The target was a cupin 2 conserved barrel domain-containing protein from the Terrabacteria group, possibly represented here by a single domain.

Target sequence: MKLYEQHLFDGIGYQKLFHYNAWRVAILNYIDELDCDNITHFQAHLNTDEAFVLLEGEAIIFFLNEDQSIEAVSLQKNVVLNVKKGVYHNHTLSKDAKLLIIENEDTCDENSPHYELSLEQRAFIIKHKVG

Starting design, a 66-residue minibinder: NSTFNFKGKTPRQRLAALARMVGREAAEAGLDPIDEVIDWLERVLPYATGEERRIVESLLAEWRAR

A model of the two together, with the target as the first chain:
């Protein structure tokens, strides 16, 4: 009988660590697509909330409001931020950032539509460089 | 945290308002607001095409003239 498992991920980008029934746990580290200059779209997950915990570094989550305004929220270390299902968002990370992520295991591109950003929306995001 | 509302503004008004926000934030951080706005506009420019590119170029010219 295996009593427990331990997971470490110090690589680039997103890595699922494990799942149980409906939910999965992942680590997200920096990858160039998460530099604020490189963010071209937001994504909404239709079938899951997505919980984020900043473990190291700095990160900002951007939210699209129904009126097309954008809200930028700086993550606080060790504080759980839960993004509600269907909310368009994206995030920018500092190069040393590490985030813990919990969401439904079946989350994939097919249930996660994109919202393409206008120039003015990108311009707002570009001013939020972290790290 | 910050929010920018795009509703009720033209593309030029949006970009000009963002430029002023960048400059104000730079000044609050002890940086040169003109240099920071120019840097930000230069980072935006590669993604601008057509009329939007002309707007960004016009704003660059205005800020460079200060």
């Amino acid at each position: 009988m295996k009593l427990y498992e331990q997971h470490l991920f110090d690589g680039i980008g997103y890595q699922k660590l494990f799942h149980y029934n409906a939910w999965r746990v992942a680590i997200l580290n920096y990858i160039d697509e998460l530099d604020c200059d490189n963010i071209t779209h937001f994504q909404a997950h239709l079938n899951t909330d997505e919980a984020f915990v900043l473990l190291e570094g700095e990160a900002i989550i951007f939210f699209l409001n129904e009126d097309q305004s954008i809200e930028a929220v700086s993550l606080q270390k060790n504080v759980v931020l839960n993004v509600k299902k269907g909310v368009y968002h994206n995030h920018t990370l500092s190069k040393d950032a590490k985030l813990l992520i919990i969401e439904n295991e079946d989350t994939c591109d097919e249930n996660s539509p994109h919202y393409e950003l206008s120039l003015e929306q990108r311009a707002f995001i570009i001013k939020h460089k972290v790290g | 945290n910050s929010t920018f509302n795009f509703k009720g503004k033209t593309p030029r008004q949006r970009l000009a308002a963002l430029a002023r926000m960048v400059g104000r934030e730079a000044a609050e951080a002890g940086l040169d607001p003109i240099d920071e706005v120019i840097d930000w506009l230069e980072r935006v420019l590669p993604y601008a095409t057509g009329e939007e590119r002309r707007i960004v170029e016009s704003l660059l010219a205005e800020w460079r003239a200060r």

The site combined a target strand, Gln68 to Ser74, with a helix running from Leu119 to Lys127, a helical segment from Cys36 to Asn38, and adjoining loop residues. The binder paired its first strand with the target strand and set its helices against the helical surface. All structures and effects on binding described here came from computation, and none was measured. Each trial made one substitution in the best design so far, termed the parent.

## Trial 1: F4L

As a result of F4L, much predicted affinity was lost. In the binder's strand, leucine retained both the backbone hydrogen bond of Phe4 to target Ile70 and its packing against Phe124, although binder Phe6 lost contact with target Ser69. The aromatic ring may have supported the neighbouring loop, but the contacts hardly explained so large a loss.

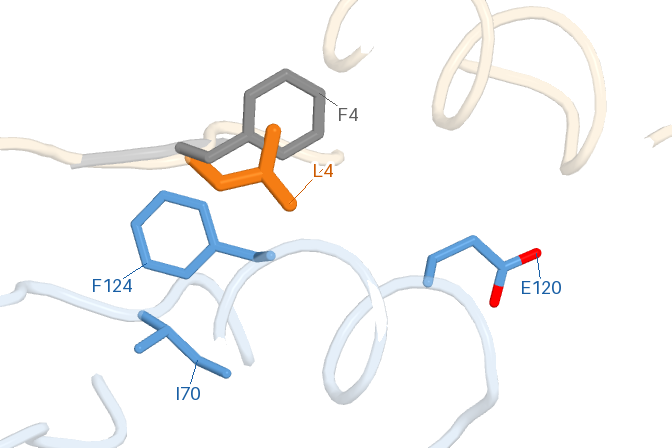
F4L beside target Ile70, Glu120 and Phe124, with the old side chain gray, the new one orange and target residues blue. Dashes in these pictures mark polar contacts in a single prediction; the description keeps to bonds found in a majority of the models.

## Trial 2: L18V

L18V was a large loss for predicted binding. Leu18, in the binder's first helix, had rested against target Ala123 and Phe124, whereas the variant could not be placed reliably on the target. Valine was probably too short to reach this hydrophobic patch, and is also less suited to helices.

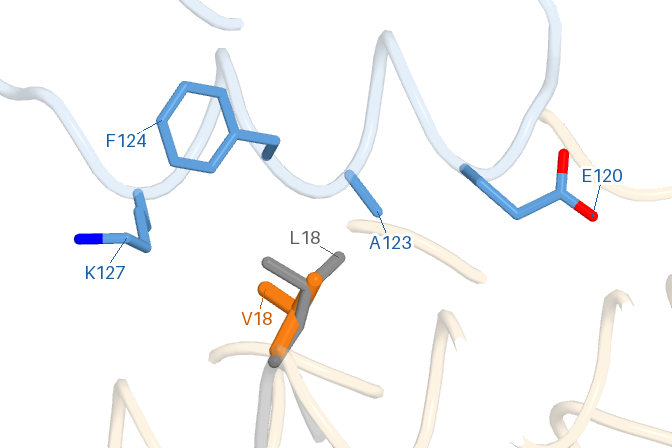
L18V with target Glu120, Ala123, Phe124 and Lys127.

## Trial 3: P11S

With P11S in place, the target was predicted to be engaged about as well as by the parent. Pro11, in the binder's first helix, only grazed target Glu120, while serine formed a hydrogen bond to it. Competition from water may have cancelled the benefit, and proline was retained.

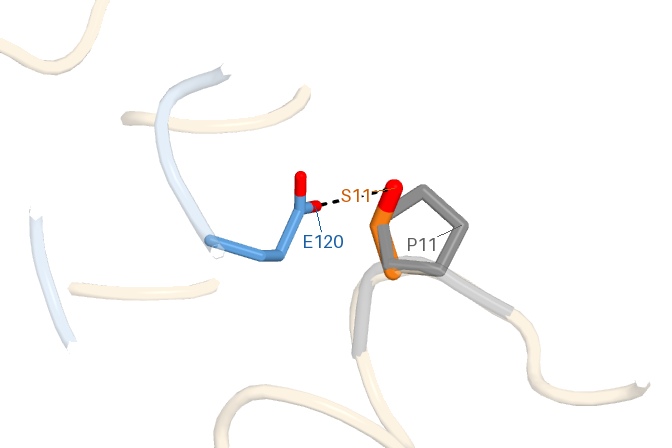
P11S beside target Glu120.

## Trial 4: A48G

For A48G, the prediction was weaker binding than the parent's. Ala48, in a binder loop, packed against target Leu119, which glycine scarcely reached. Binder Glu52 also no longer lay near the like charge of target Glu120, but the missing methyl group or a looser loop apparently outweighed any relief.

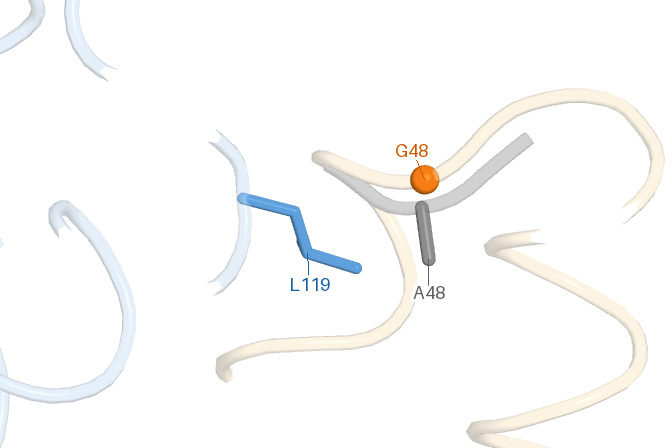
A48G beside target Leu119.

## Trial 5: Y47R

As a result of Y47R, predicted affinity was gained. Tyr47, in the binder's second helix, had hydrogen-bonded to the backbone of target Asp37 and packed against Arg122 and Ile126. Arginine gave up the Ile126 contact, kept the others, and added packing against Asp37 and a hydrogen bond to target Asn38. These additions, with a positive charge near the acidic Asp37, plausibly outweighed repulsion from Arg122. The variant became the parent.

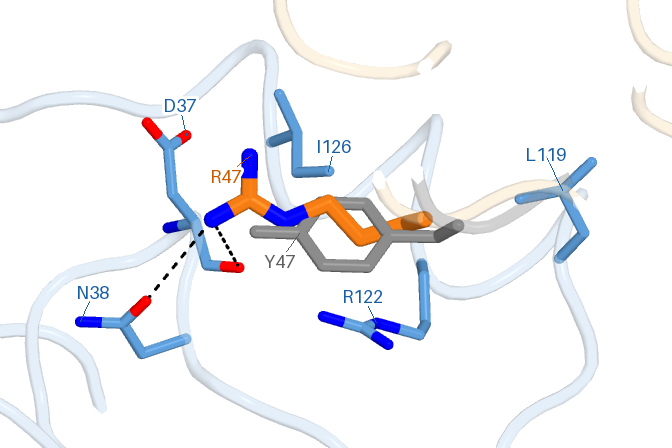
Y47R among target Asp37, Asn38, Leu119, Arg122 and Ile126.

## Trial 6: E52D

E52D was essentially neutral for predicted binding and was not adopted. In the binder's third helix, aspartate lay against target Leu119 and near the negative charge of Glu120, just as glutamate had. Shortening the side chain seemingly neither cost packing nor eased repulsion.

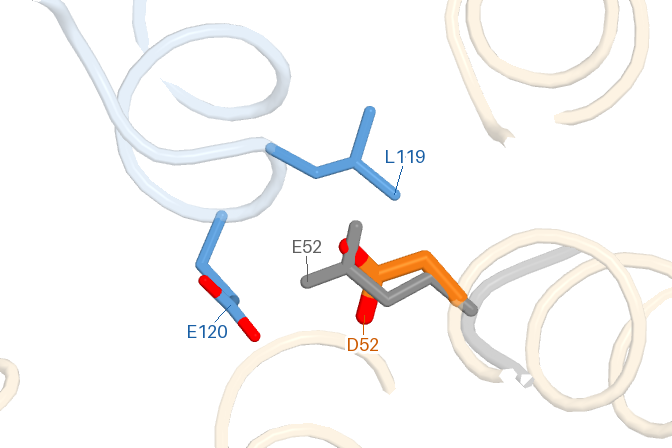
E52D with target Leu119 and Glu120.

## Trial 7: R14A

With R14A in place, the target was predicted to be engaged far better than by the parent. Arg14, in the binder's first helix, had packed against target Glu120 without forming a salt bridge. Alanine preserved that contact, and binder Pro11 now also settled against Glu120. A small, helix-favouring residue may have allowed a closer fit than the long, flexible arginine. R14A was carried forward alongside Y47R.

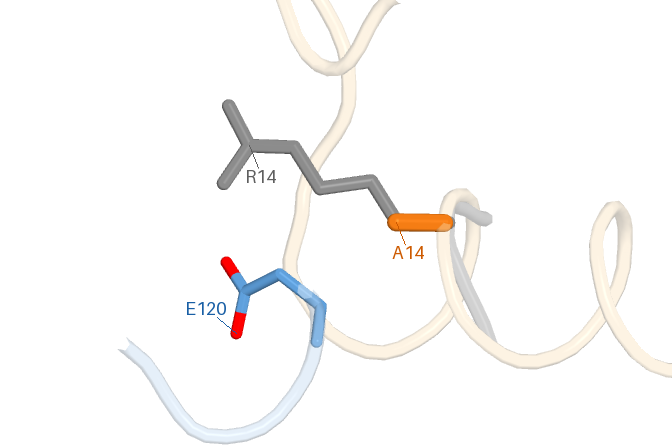
R14A beside target Glu120.

## Trial 8: F6S

For F6S, computed binding was weakened relative to the parent. From a binder loop, Phe6 had contacted target Ile70, Glu120 and Gln121, whereas serine merely brushed Glu120. Binder Phe4 gained contact with Glu120, but Pro11 lost it, and binder Val44 parted from target Leu119. The ring appeared to steady the interface by bridging the target's strand and helix.

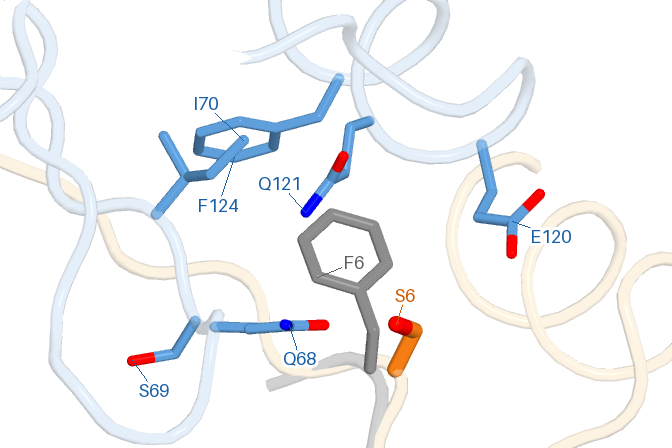
F6S with target Gln68, Ser69, Ile70, Glu120, Gln121 and Phe124.

## Trial 9: E25N

As a result of E25N, modelled affinity was lost. Glu25, in the binder's first helix, had formed a salt bridge with target Lys127. Neutral asparagine made only marginal contact with the lysine, suggesting that the charge pair mattered.

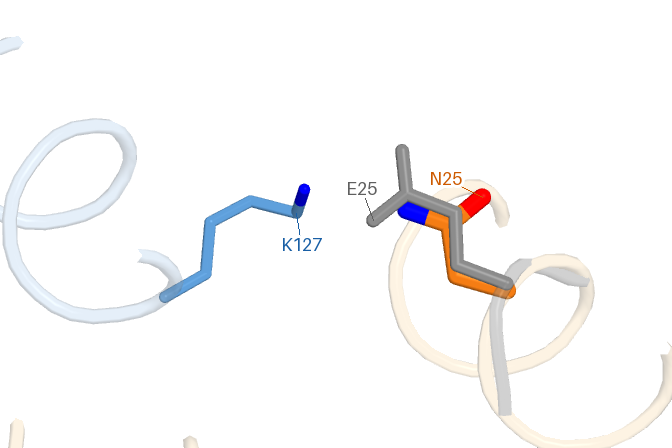
E25N beside target Lys127.

## Trial 10: E52V

E52V was a large loss for computed binding. Binder Glu52 had packed against target Leu119 near Glu120, and although valine removed the like charge, no dependable complex emerged. Since aspartate had been tolerated, the position may have needed a polar or acidic side chain, or been unable to fit a β-branched one.

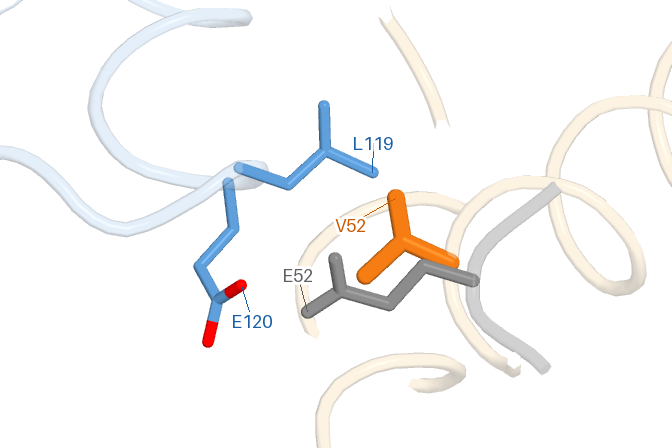
E52V laid onto the parent's pose, with target Leu119 and Glu120.

## Trial 11: T3Y

With T3Y in place, modelled engagement of the target was far worse than with the parent. Thr3, in the binder's strand, had only skimmed target Ser69, Ile70, Glu71 and Phe124, yet the variant had no well-defined binding mode. Those light contacts did not explain the result, though the bulky ring may have obstructed strand pairing.

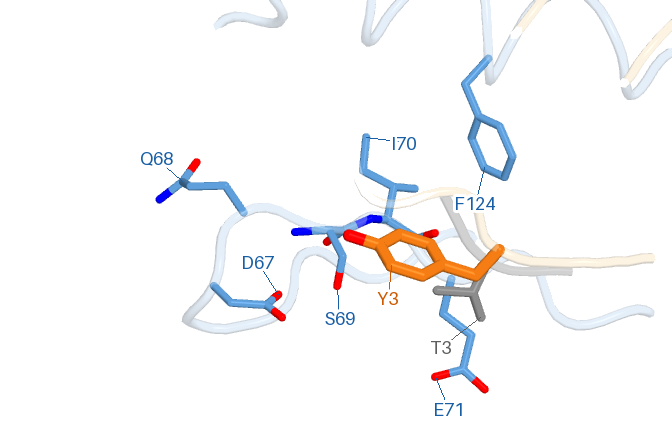
T3Y laid onto the parent's pose, with target Asp67 to Glu71 and Phe124.

## Trial 12: F4S

For F4S, the prediction was greatly weakened binding. Binder Phe4 had paired with the backbone of target Ile70 and covered Phe124, but with serine the binder's placement became uncertain. Serine could in principle make the same backbone bond, so this result, like that for leucine, pointed to a need for the large aromatic side chain.

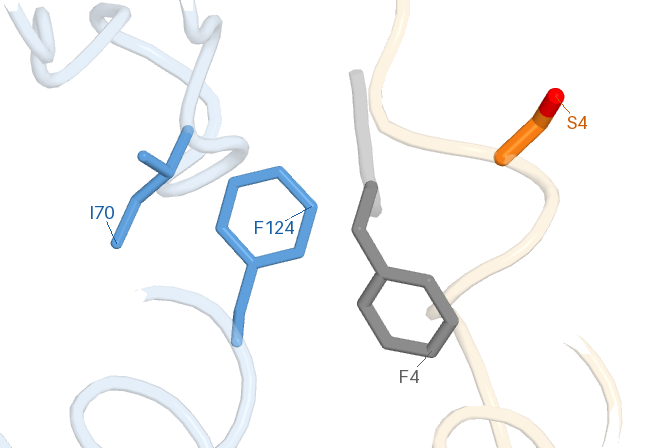
F4S laid onto the parent's pose, with target Ile70 and Phe124.

## Trial 13: E25D

As a result of E25D, predicted affinity was neither appreciably gained nor lost, and the parent was kept. Binder Asp25 maintained the salt bridge that glutamate had made with target Lys127. The contrast with the similarly sized asparagine implied that charge counted for more than length.

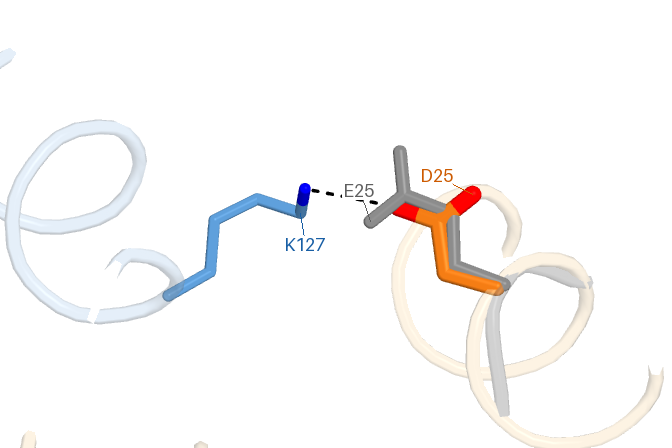
E25D beside target Lys127.

## Trial 14: F6Y

F6Y was a severe loss for modelled binding. Binder Phe6 had nestled among target Ile70, Glu120 and Gln121, whereas the tyrosine variant yielded no trustworthy arrangement. The added hydroxyl may have clashed or been buried without a partner, which could be more disruptive than the gap left by serine.

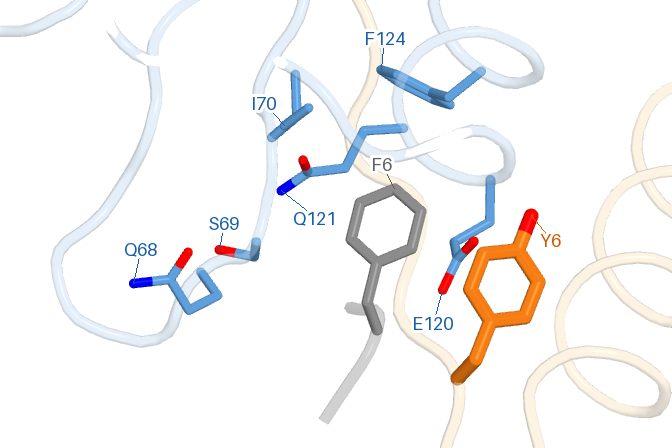
F6Y laid onto the parent's pose, with target Gln68 to Ile70, Glu120, Gln121 and Phe124.

## Trial 15: R43Y

With R43Y in place, the target was expected to be engaged far less well than by the parent. Arg43, in the binder's second helix, had formed a salt bridge with target Asp37, hydrogen-bonded to the backbone of Ile126 and packed against that residue. Tyrosine packed against both and hydrogen-bonded to Asp37, but lacked the salt bridge and backbone bond. Elsewhere, binder Met21 shifted from target Lys127 to Phe124, binder Trp40 left Ile126, and binder Arg47 lost its bond to the Asp37 backbone. The rigid ring seemed to unsettle the surrounding interface.

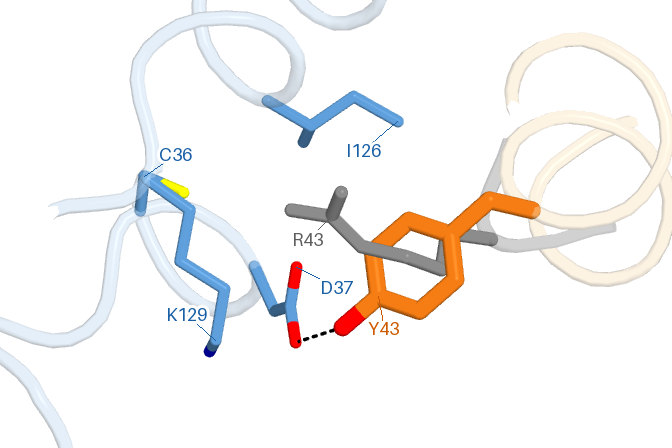
R43Y with target Cys36, Asp37, Ile126 and Lys129.

## Trial 16: R43I

For R43I, computed binding was about unchanged, and the parent was retained. Isoleucine lacked the salt bridge and hydrogen bond of binder Arg43 but packed against target Asp37 and Ile126, leaving other contacts intact. Packing could apparently replace the polar interactions, so the loss with tyrosine more likely reflected shape than missing charge.

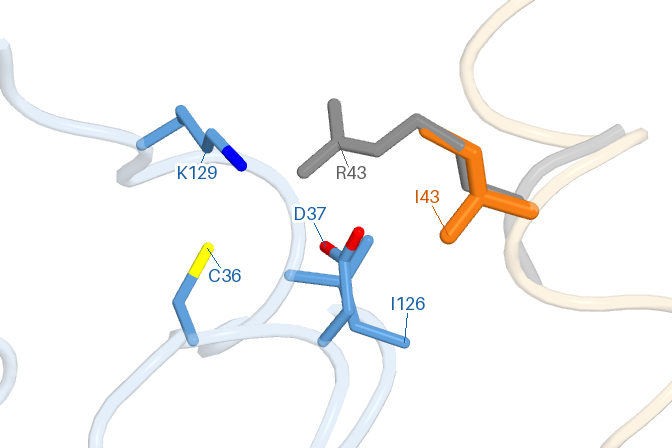
R43I with target Cys36, Asp37, Ile126 and Lys129.

## The final design and the target's preferences

The best design carried Y47R and R14A and was predicted to bind far better than the starting design, with a confidently modelled interface.

Final sequence: NSTFNFKGKTPRQALAALARMVGREAAEAGLDPIDEVIDWLERVLPRATGEERRIVESLLAEWRAR

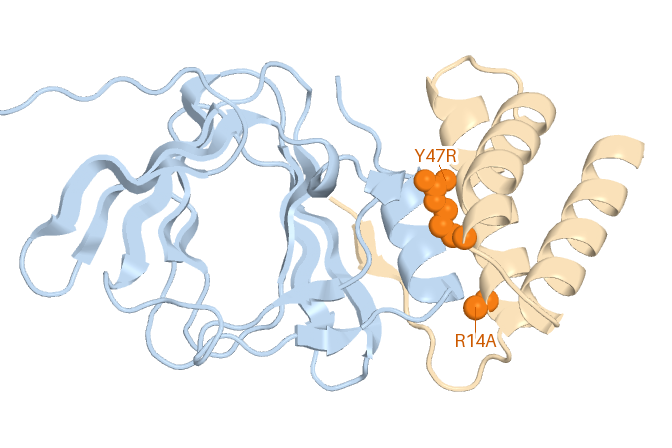
The final complex, with the target pale blue, the binder pale orange and the side chains introduced by R14A and Y47R as orange spheres.

The predictions favoured a binder that paired its Ser2 and Phe4 backbone with the target strand and buried hydrophobic side chains against the target helix. Binder Phe4 and Leu18 covered target Phe124, Phe6 bridged strand and helix, and Ala48 met target Leu119. Binder Trp40 and Val44 also lined this helix, but were not varied.

Around that core, the predictions favoured an acidic residue at binder position 25 opposite target Lys127, arginine at 47 beside target Asp37 and Asn38, and a small alanine at 14 against target Glu120. Binder position 43 accepted arginine or isoleucine, 52 either acid, and 11 proline or serine. The changes to avoid, according to the predictions, were smaller side chains at 4, 6, 18 and 48, loss of charge at 25, valine at 52, and tyrosine at 3, 6 or 43.